# Tuning a nanobody against a Salinibacter PqqD family chaperone

The surface covered by this nanobody consisted of a few short strands, their connecting loops and one side of a neighbouring helix, with a mix of nonpolar and charged side chains. It belonged to a PqqD family peptide modification chaperone from Salinibacter.

Target sequence: MDQIPKDTPLIAASSAISTDLEGEAVILDTDASEYYGLNEVGTRIWTLLEEPRTFEELVSALLEEYDVDRDQCEEDVSKLLRQMMEKDLLNVRPNAPKSDK

Starting nanobody: QVQLVESGGGSVQPGESLRLSCQASGRTSGIVQTAWYRQAPGKQRELVARIRSDGITDYGDSAWGRFTISRDNTRNTVYLQMTSLNVEDTAVYYCNGITVNMGFFSESEDYWGRGTQVTVSS

The two are predicted to dock like this:
Amino acid sequence: MDQIPKDTPLIAASSAISTDLEGEAVILDTDASEYYGLNEVGTRIWTLLEEPRTFEELVSALLEEYDVDRDQCEEDVSKLLRQMMEKDLLNVRPNAPKSDK
Amino acid sequence: QVQLVESGGGSVQPGESLRLSCQASGRTSGIVQTAWYRQAPGKQRELVARIRSDGITDYGDSAWGRFTISRDNTRNTVYLQMTSLNVEDTAVYYCNGITVNMGFFSESEDYWGRGTQVTVSS
Repeated sequence: MDQIPKDTPLIAASSAISTDLEGEAVILDTDASEYYGLNEVGTRIWTLLEEPRTFEELVSALLEEYDVDRDQCEEDVSKLLRQMMEKDLLNVRPNAPKSDK
Repeated sequence: QVQLVESGGGSVQPGESLRLSCQASGRTSGIVQTAWYRQAPGKQRELVARIRSDGITDYGDSAWGRFTISRDNTRNTVYLQMTSLNVEDTAVYYCNGITVNMGFFSESEDYWGRGTQVTVSS
């Protein structure tokens, strides 16, 4: 089980497109023909990942936008990133090799 | 849970038209795509048409130009209008629905109707 690469920027995979349904996003992975649903906070994280972002950049952005505890924010972001990576919805920044699976 | 019920199947002669209906019930607010598939005897199930919740449609090769998928949101019903039917269109037609729940991160689920028979014979 691989840990999130917290010092390496992540970006949304180009094969994944999304649409807004009343402030919440639905992701379509066009390669896998799979749909995923995101609530408001998950949607914000997904939107931030339209550009390369590190774990700390994501946490910092959310702490500025939401009144939440840092420990809880880190836990939620880490969980979401792991789920997205397991579904191949994220790529690492170019020149950062993936760890062996 | 979502239930999908197909109707409108039957026997017709070549060249005639038929409209299939797929009515959704249950927790329908999470449906992001509805599709029609068909399976003829001895063949694999194949996509006929699909319509996304944003209205975008896509058609399988066998349906292009002859069939039209549409949706009536007030009735939670998706239609397949079939024209210029021929013997090769004989199959069981299945409605498929894809749902997502809006949680922090939620995977989609597939639902299938039991199918409706379409028979085209002279």

Structures and outcomes alike were computed rather than measured, with the effect of each mutation inferred from how the predicted interface was rated. Numbering ran sequentially along each chain, without an antibody scheme. Each candidate carried one mutation and was compared with the running best, initially the starting nanobody, which had no reliable docked position.

## The later part of CDR3

For binding to the target, Ser108→Tyr in CDR3 was predicted to be harmful. It replaced a small polar side chain with a large aromatic one, but neither version docked convincingly, so no contact could be blamed.

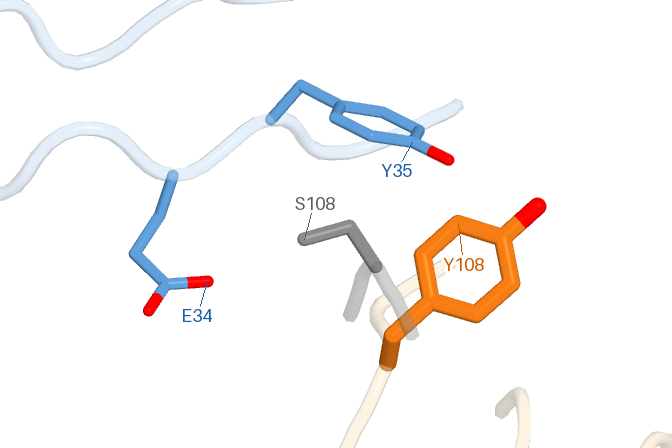
Ser108→Tyr near target Glu34 and Tyr35, with the old side chain in gray, the new one in orange and target residues in blue. The close-ups each come from a single predicted structure, whose polar contacts are dashed; the text follows the consensus of the predictions, so the two can differ.

Applied to the running best, Phe105→Tyr, also in CDR3, disfavored binding in the prediction. The added hydroxyl would be costly if buried without a partner, though that was only a guess while the placement remained uncertain. The starting sequence stayed.

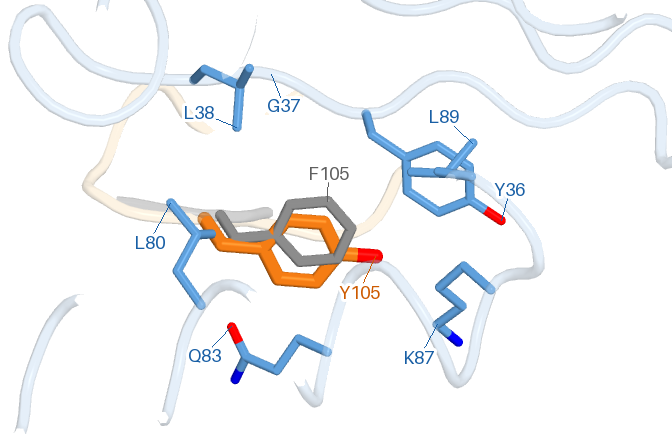
Phe105→Tyr with target Tyr36, Leu38, Leu80, Gln83 and Leu89.

## CDR1 and CDR3 along the target's strands

Gly30→Arg in CDR1 rendered the binder more potent in the prediction and was carried forward. The nanobody now had a credible pose, in which Arg30 just grazed target Leu21. So light a touch hardly explained the gain, although replacing glycine may also have steadied the loop.

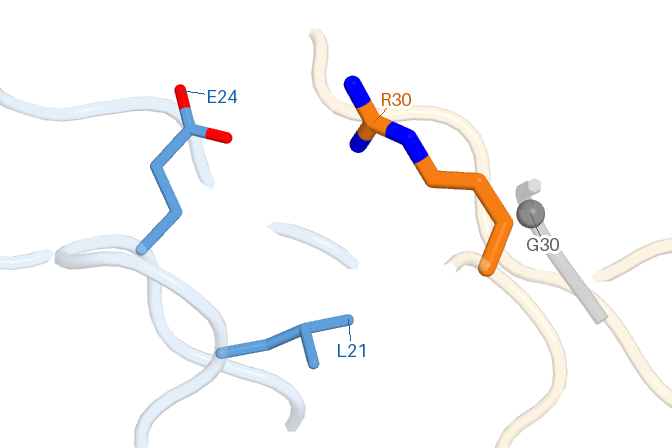
Gly30→Arg beside target Leu21 and Glu24.

The predicted consequence of Met102→Pro in CDR3 was strengthened binding, and this candidate became the running best. Methionine had rested against target Leu21, Glu24 and Gly37, whereas proline only brushed Glu24. Binder Ser108 also lost a hydrogen bond to the backbone of target Tyr35, but binder Arg30 gained a salt bridge to target Glu22. Proline restricts the backbone, so it plausibly paid for the lost packing by holding CDR3 in a useful shape.

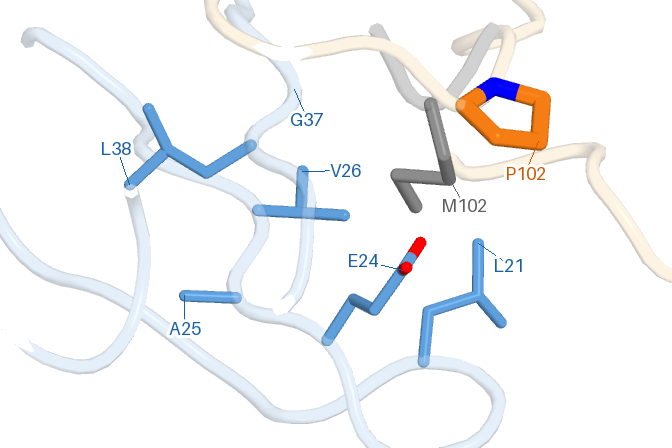
Met102→Pro with target Leu21, Glu24, Val26 and Gly37.

Taken on its own, Pro102→Leu appeared to disfavor binding strongly in the model. Leucine reached target Glu24 no better than proline had. The Ser108 hydrogen bond returned and binder Val100 met target Gly37, yet the salt bridge from Arg30 to target Glu22 disappeared. Both flexible nonpolar residues tried here lacked that bridge, which supported a conformational role for proline.

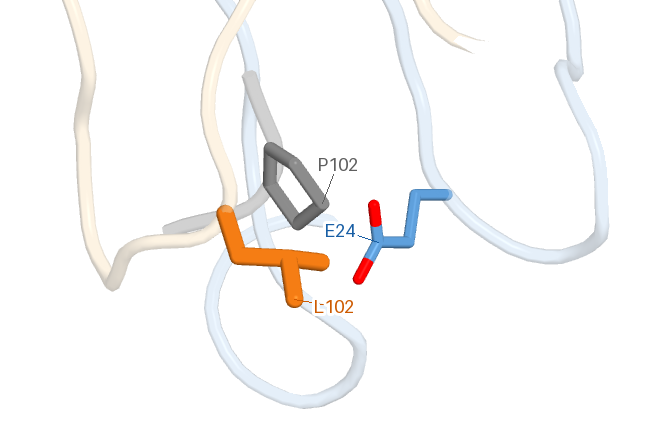
Pro102→Leu next to target Glu24.

## CDR2 and the surface around Val26 and Tyr35

For binding to the target, Arg52→Phe in CDR2 was predicted to be very harmful. Arginine had lain against target Leu28, and phenylalanine kept that contact while adding target Tyr35. Over in CDR1, however, Ser29 lost its hydrogen bond to target Glu22. The rigid ring may have shifted the binder, and losing a positive charge may have mattered against this acidic target.

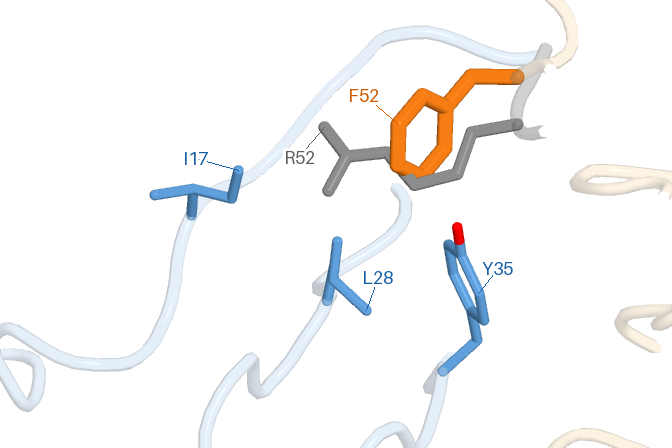
Arg52→Phe among target Ile17, Leu28 and Tyr35.

Applied to the running best, Val100→Ala in CDR3 was computed to disfavor binding. Both residues touched target Val26, and binder Arg30 even gained a hydrogen bond to the backbone of target Leu21. The likeliest cost was that a lone methyl group filled the space less well than branched valine.

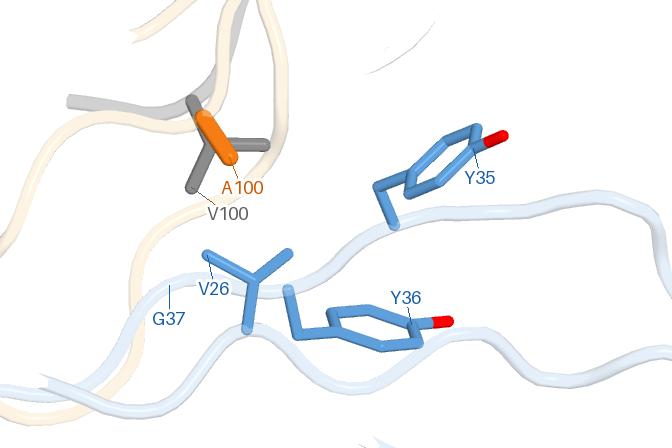
Val100→Ala with target Val26, Tyr35, Tyr36 and Gly37.

## CDR1, from Glu22 to Tyr35

Arg30→Lys rendered the binder less potent in the prediction. Lysine preserved the salt bridge with target Glu22 but gave up arginine's packing on target Leu21, and binder Val100 came away from target Val26. Charge alone seemed insufficient, perhaps because arginine's longer reach and flat guanidinium group let it serve both neighbours.

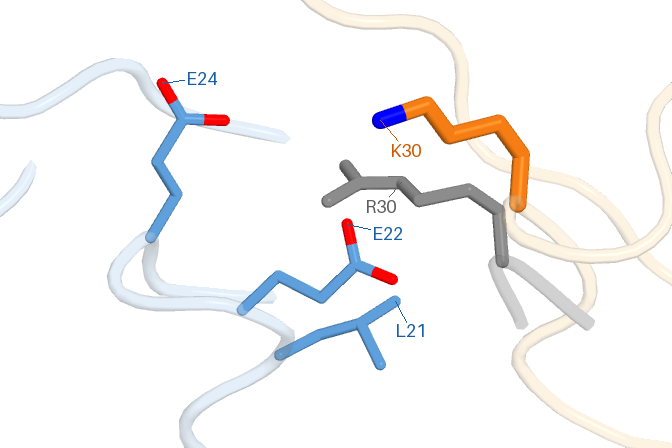
Arg30→Lys with target Leu21, Glu22 and Glu24.

The predicted consequence of Val32→Tyr in CDR1 was greatly weakened binding. Valine had sat against target Tyr35, and with tyrosine the complex no longer had a dependable pose. The large ring probably did not fit where the compact side chain had.

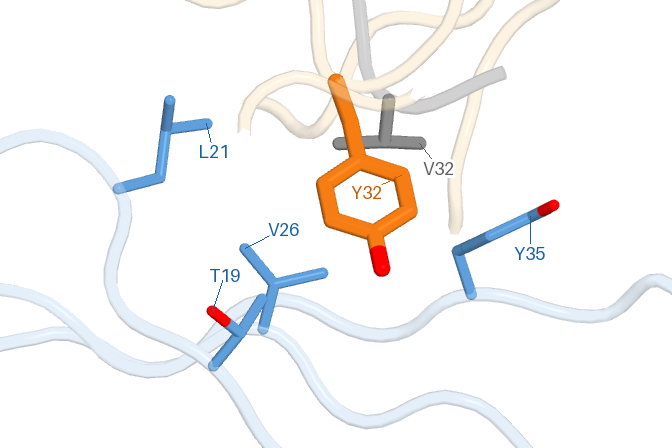
Val32→Tyr near target Thr19, Leu21, Val26 and Tyr35.

Taken on its own, Arg30→Asn appeared to disfavor binding in the model. Short and neutral, asparagine kept neither the packing on target Leu21 nor the salt bridge to Glu22, and found no lasting substitute. Binder Ser29 also let go of Glu22, and binder Val100 of target Val26, suggesting that arginine supported the contacts around it.

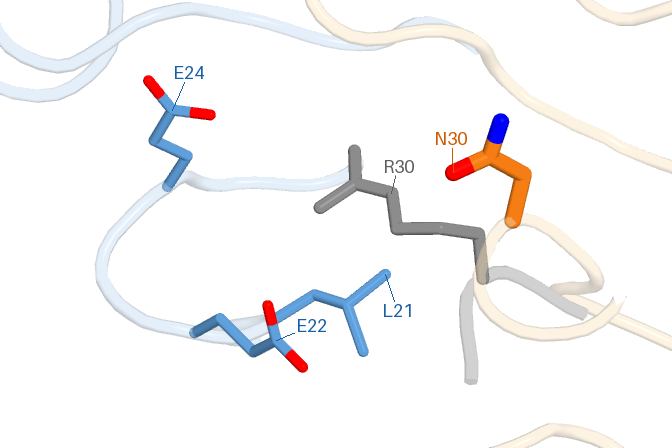
Arg30→Asn with target Leu21, Glu22 and Glu24.

For binding to the target, the reversion Arg30→Gly was predicted to be very harmful. With no side chain, the position lost its hold on target Leu21 and Glu22, and binder Val100 again left target Val26. New contacts from binder Glu107 to target Lys87 and from Ser108 to the target's Tyr35 backbone did not compensate. The running best still carried Gly30→Arg + Met102→Pro.

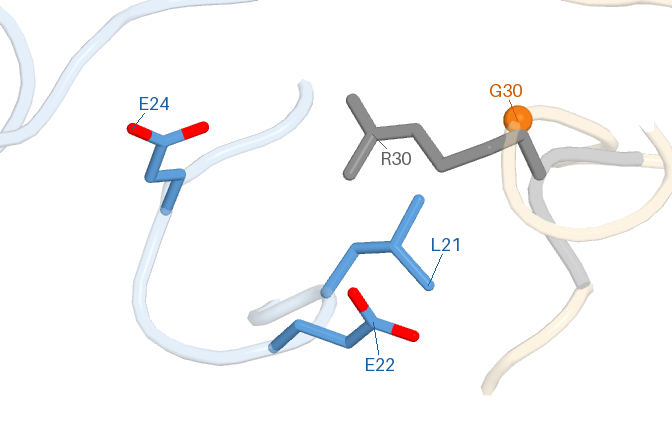
Arg30→Gly with target Leu21, Glu22 and Glu24.

## The groove between strand and helix

Applied to the running best, Phe105→Leu in CDR3 favored binding in the prediction and was kept. Phenylalanine had contacted target Tyr36, Leu38, Leu80, Gln83, Met84, Lys87 and Leu89. Leucine retained Tyr36, Gln83, Met84 and Leu89, and its backbone formed a hydrogen bond with that of target Gly37.

The neighbours adjusted too. Binder Pro102 settled against target Glu24, Phe104 traded target Asp76 for Gln83, and Ser108 lost its packing and backbone pairing with target Tyr35. A smaller nonpolar side chain may have let the main chain sit closer to the target strand, which would also fit the earlier setback with bulkier tyrosine.

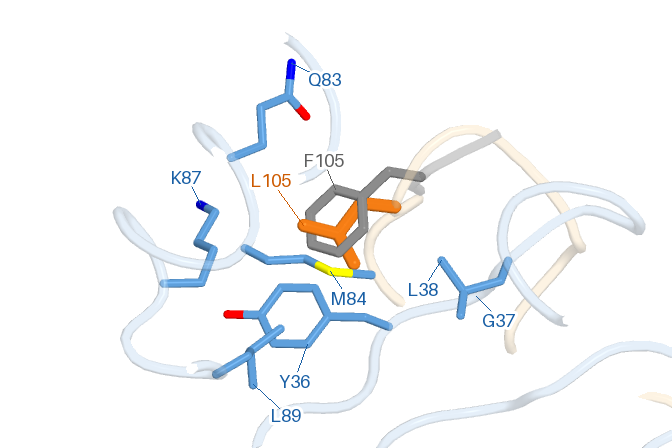
Phe105→Leu among target Tyr36, Gly37, Gln83, Met84 and Leu89.

## Around Tyr35 and Tyr36

Val32→Leu in CDR1 rendered the binder less potent in the prediction. Leucine kept valine's contact with target Tyr35 and also reached Val26, but binder Val100 slipped off Tyr35 and gained Gly37. The longer side chain seemed to crowd its own neighbour, consistent with the greater penalty for tyrosine here.

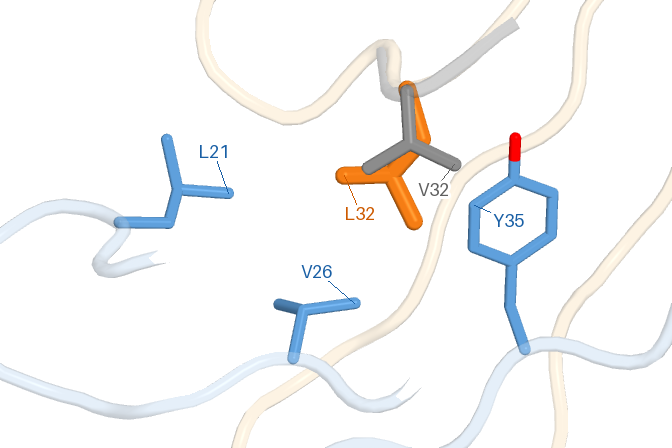
Val32→Leu with target Leu21, Val26 and Tyr35.

The predicted consequence of Ile98→Pro, near the start of CDR3, was sharply weakened binding. Isoleucine had only skimmed target Tyr35, and proline made no persistent contact. That small loss did not account for the outcome. Proline lacks a backbone NH and may have distorted the base of the loop.

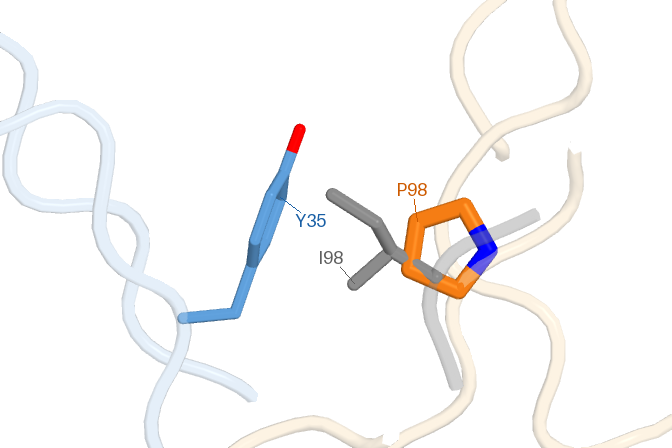
Ile98→Pro near target Tyr35.

Taken on its own, Glu107→Met in CDR3 appeared to disfavor binding heavily in the model. Glutamate had lain against target Tyr36 while forming a salt bridge with Lys87, and the methionine variant could not be placed with confidence. Methionine could offer similar packing but no negative charge, pointing to the salt bridge as the important loss.

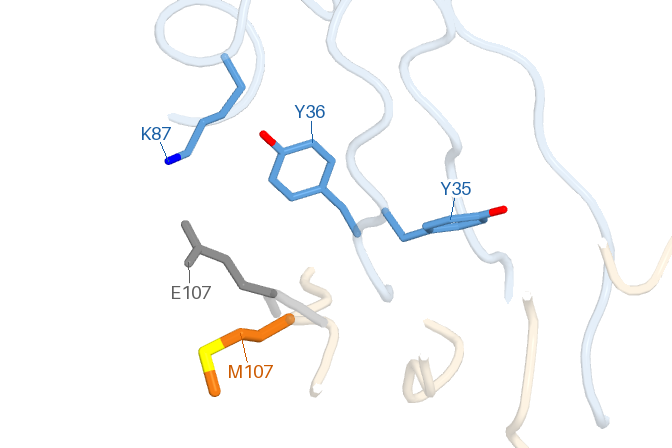
Glu107→Met, laid onto the earlier design's pose, with target Tyr35, Tyr36 and Lys87.

## CDR3 beside Gly37

For binding to the target, Asn101→Gln in CDR3 was predicted to be inconsequential. Both amides made only glancing contact with target Gly37, so the extra methylene apparently had little to act on. Asparagine stayed.

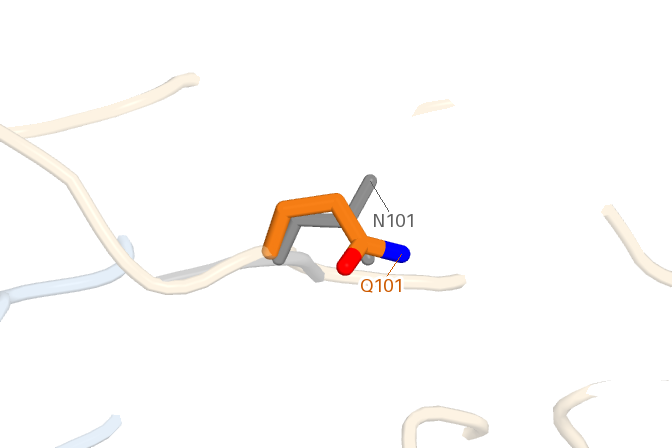
Asn101→Gln, with no target residue close enough to be drawn.

Applied to the running best, Asn101→His was binding-neutral in the prediction and was not adopted. The imidazole ring left the faint contact with target Gly37 as it was, suggesting that this side chain lay largely outside the interface.

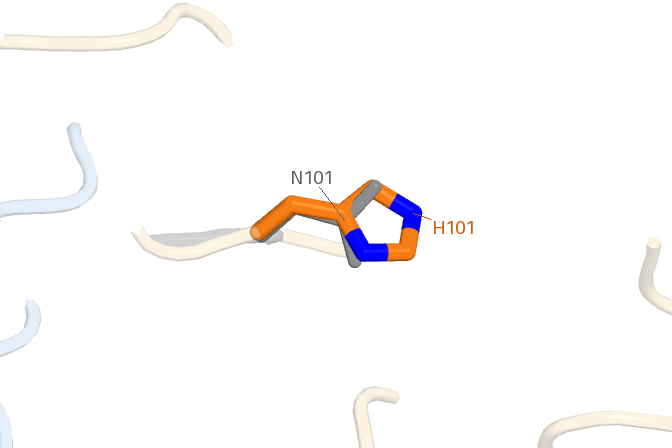
Asn101→His, with the target too distant for any residue to be shown.

Val100→Leu rendered the binder far less potent in the prediction. Valine had nestled against target Val26, Tyr35 and Tyr36, whereas leucine left no trustworthy pose. Since alanine had also fared worse, this site seemed to select for size and shape, with valine's branching close to the backbone suiting it best.

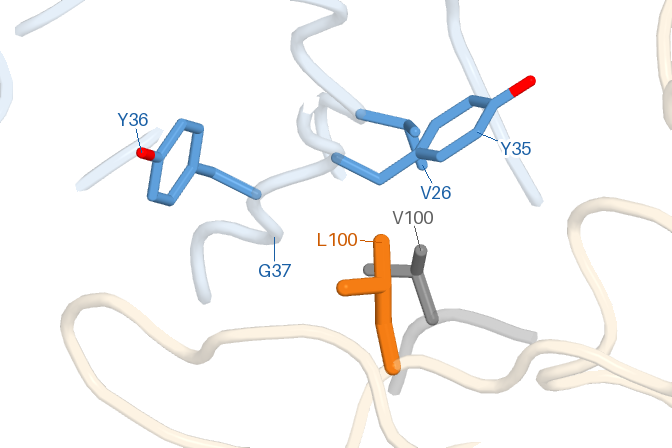
Val100→Leu with target Val26, Tyr35, Tyr36 and Gly37.

## CDR1 at Leu21 and Glu22

The predicted consequence of Arg30→Gly, now with Leu105 present, was again greatly weakened binding. The packing on target Leu21 and the salt bridge to Glu22 vanished, as did hydrogen bonds from binder Ser29 to Glu22 and from Ser106 to the backbone of target Gly37. Binder Val100, Leu105 and Ser108 picked up target Gly37, Leu38 and the Tyr35 backbone, respectively. Even so, the improved CDR3 apparently still needed the CDR1 anchor.

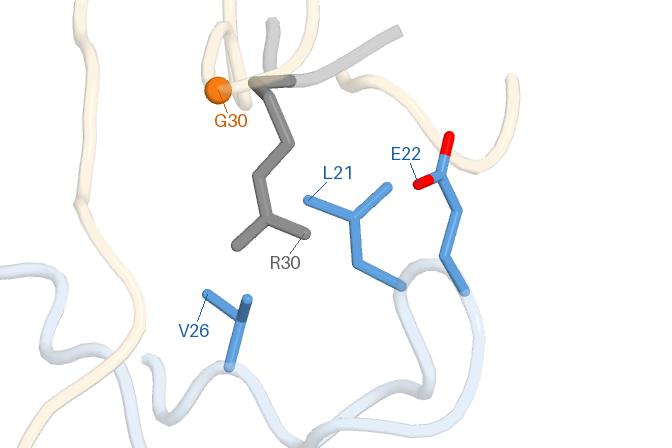
Arg30→Gly in the Leu105 background, with target Leu21, Glu22 and Val26.

## The whole interface

The best design overall carried Gly30→Arg + Met102→Pro + Phe105→Leu. Its predicted binding was far better than that of the start, although the modelled interface was only moderately certain.

Final nanobody: QVQLVESGGGSVQPGESLRLSCQASGRTSRIVQTAWYRQAPGKQRELVARIRSDGITDYGDSAWGRFTISRDNTRNTVYLQMTSLNVEDTAVYYCNGITVNPGFLSESEDYWGRGTQVTVSS

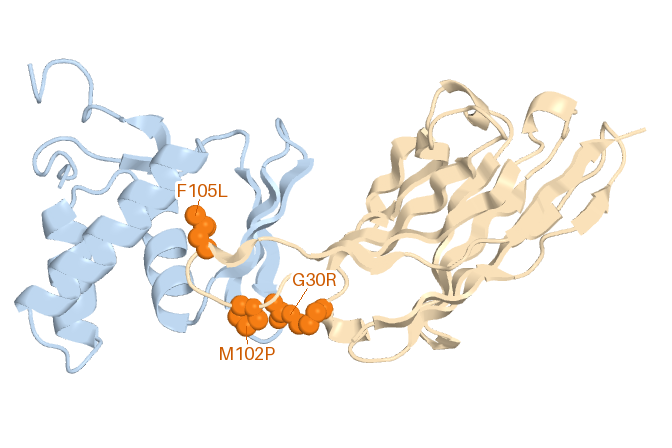
The final complex, with the target in pale blue, the binder in pale orange and the side chains that differ from the start as orange spheres.

The predictions favored a charged anchor on each side of the site. In CDR1, Arg30 paired with target Glu22 and leaned on Leu21, helped by a hydrogen bond from Ser29 to Glu22. In CDR3, acidic Glu107 paired with target Lys87.

Between them, the models preferred compact valines at binder positions 32 and 100 against the target's Val26, Tyr35 and Tyr36 patch, with Arg52 on target Leu28. Proline suited binder position 102, and leucine at 105 fitted the groove lined by target Tyr36, Gln83, Met84 and Leu89. The backbone of binder residues 103, 105 and 106 bonded to target Asn39 and Gly37. Binder Gln33 on target Tyr35 and Phe104 on the helix also took part but were never varied, while position 101 tolerated both polar replacements.

The predictions argued against removing either charged anchor, enlarging Val32, resizing Val100, or placing proline at 98 or phenylalanine at 52. Extra hydrophobic contact was a poor guide on this target, where the favored side chains were those that left the neighbouring salt bridges and backbone hydrogen bonds room to form.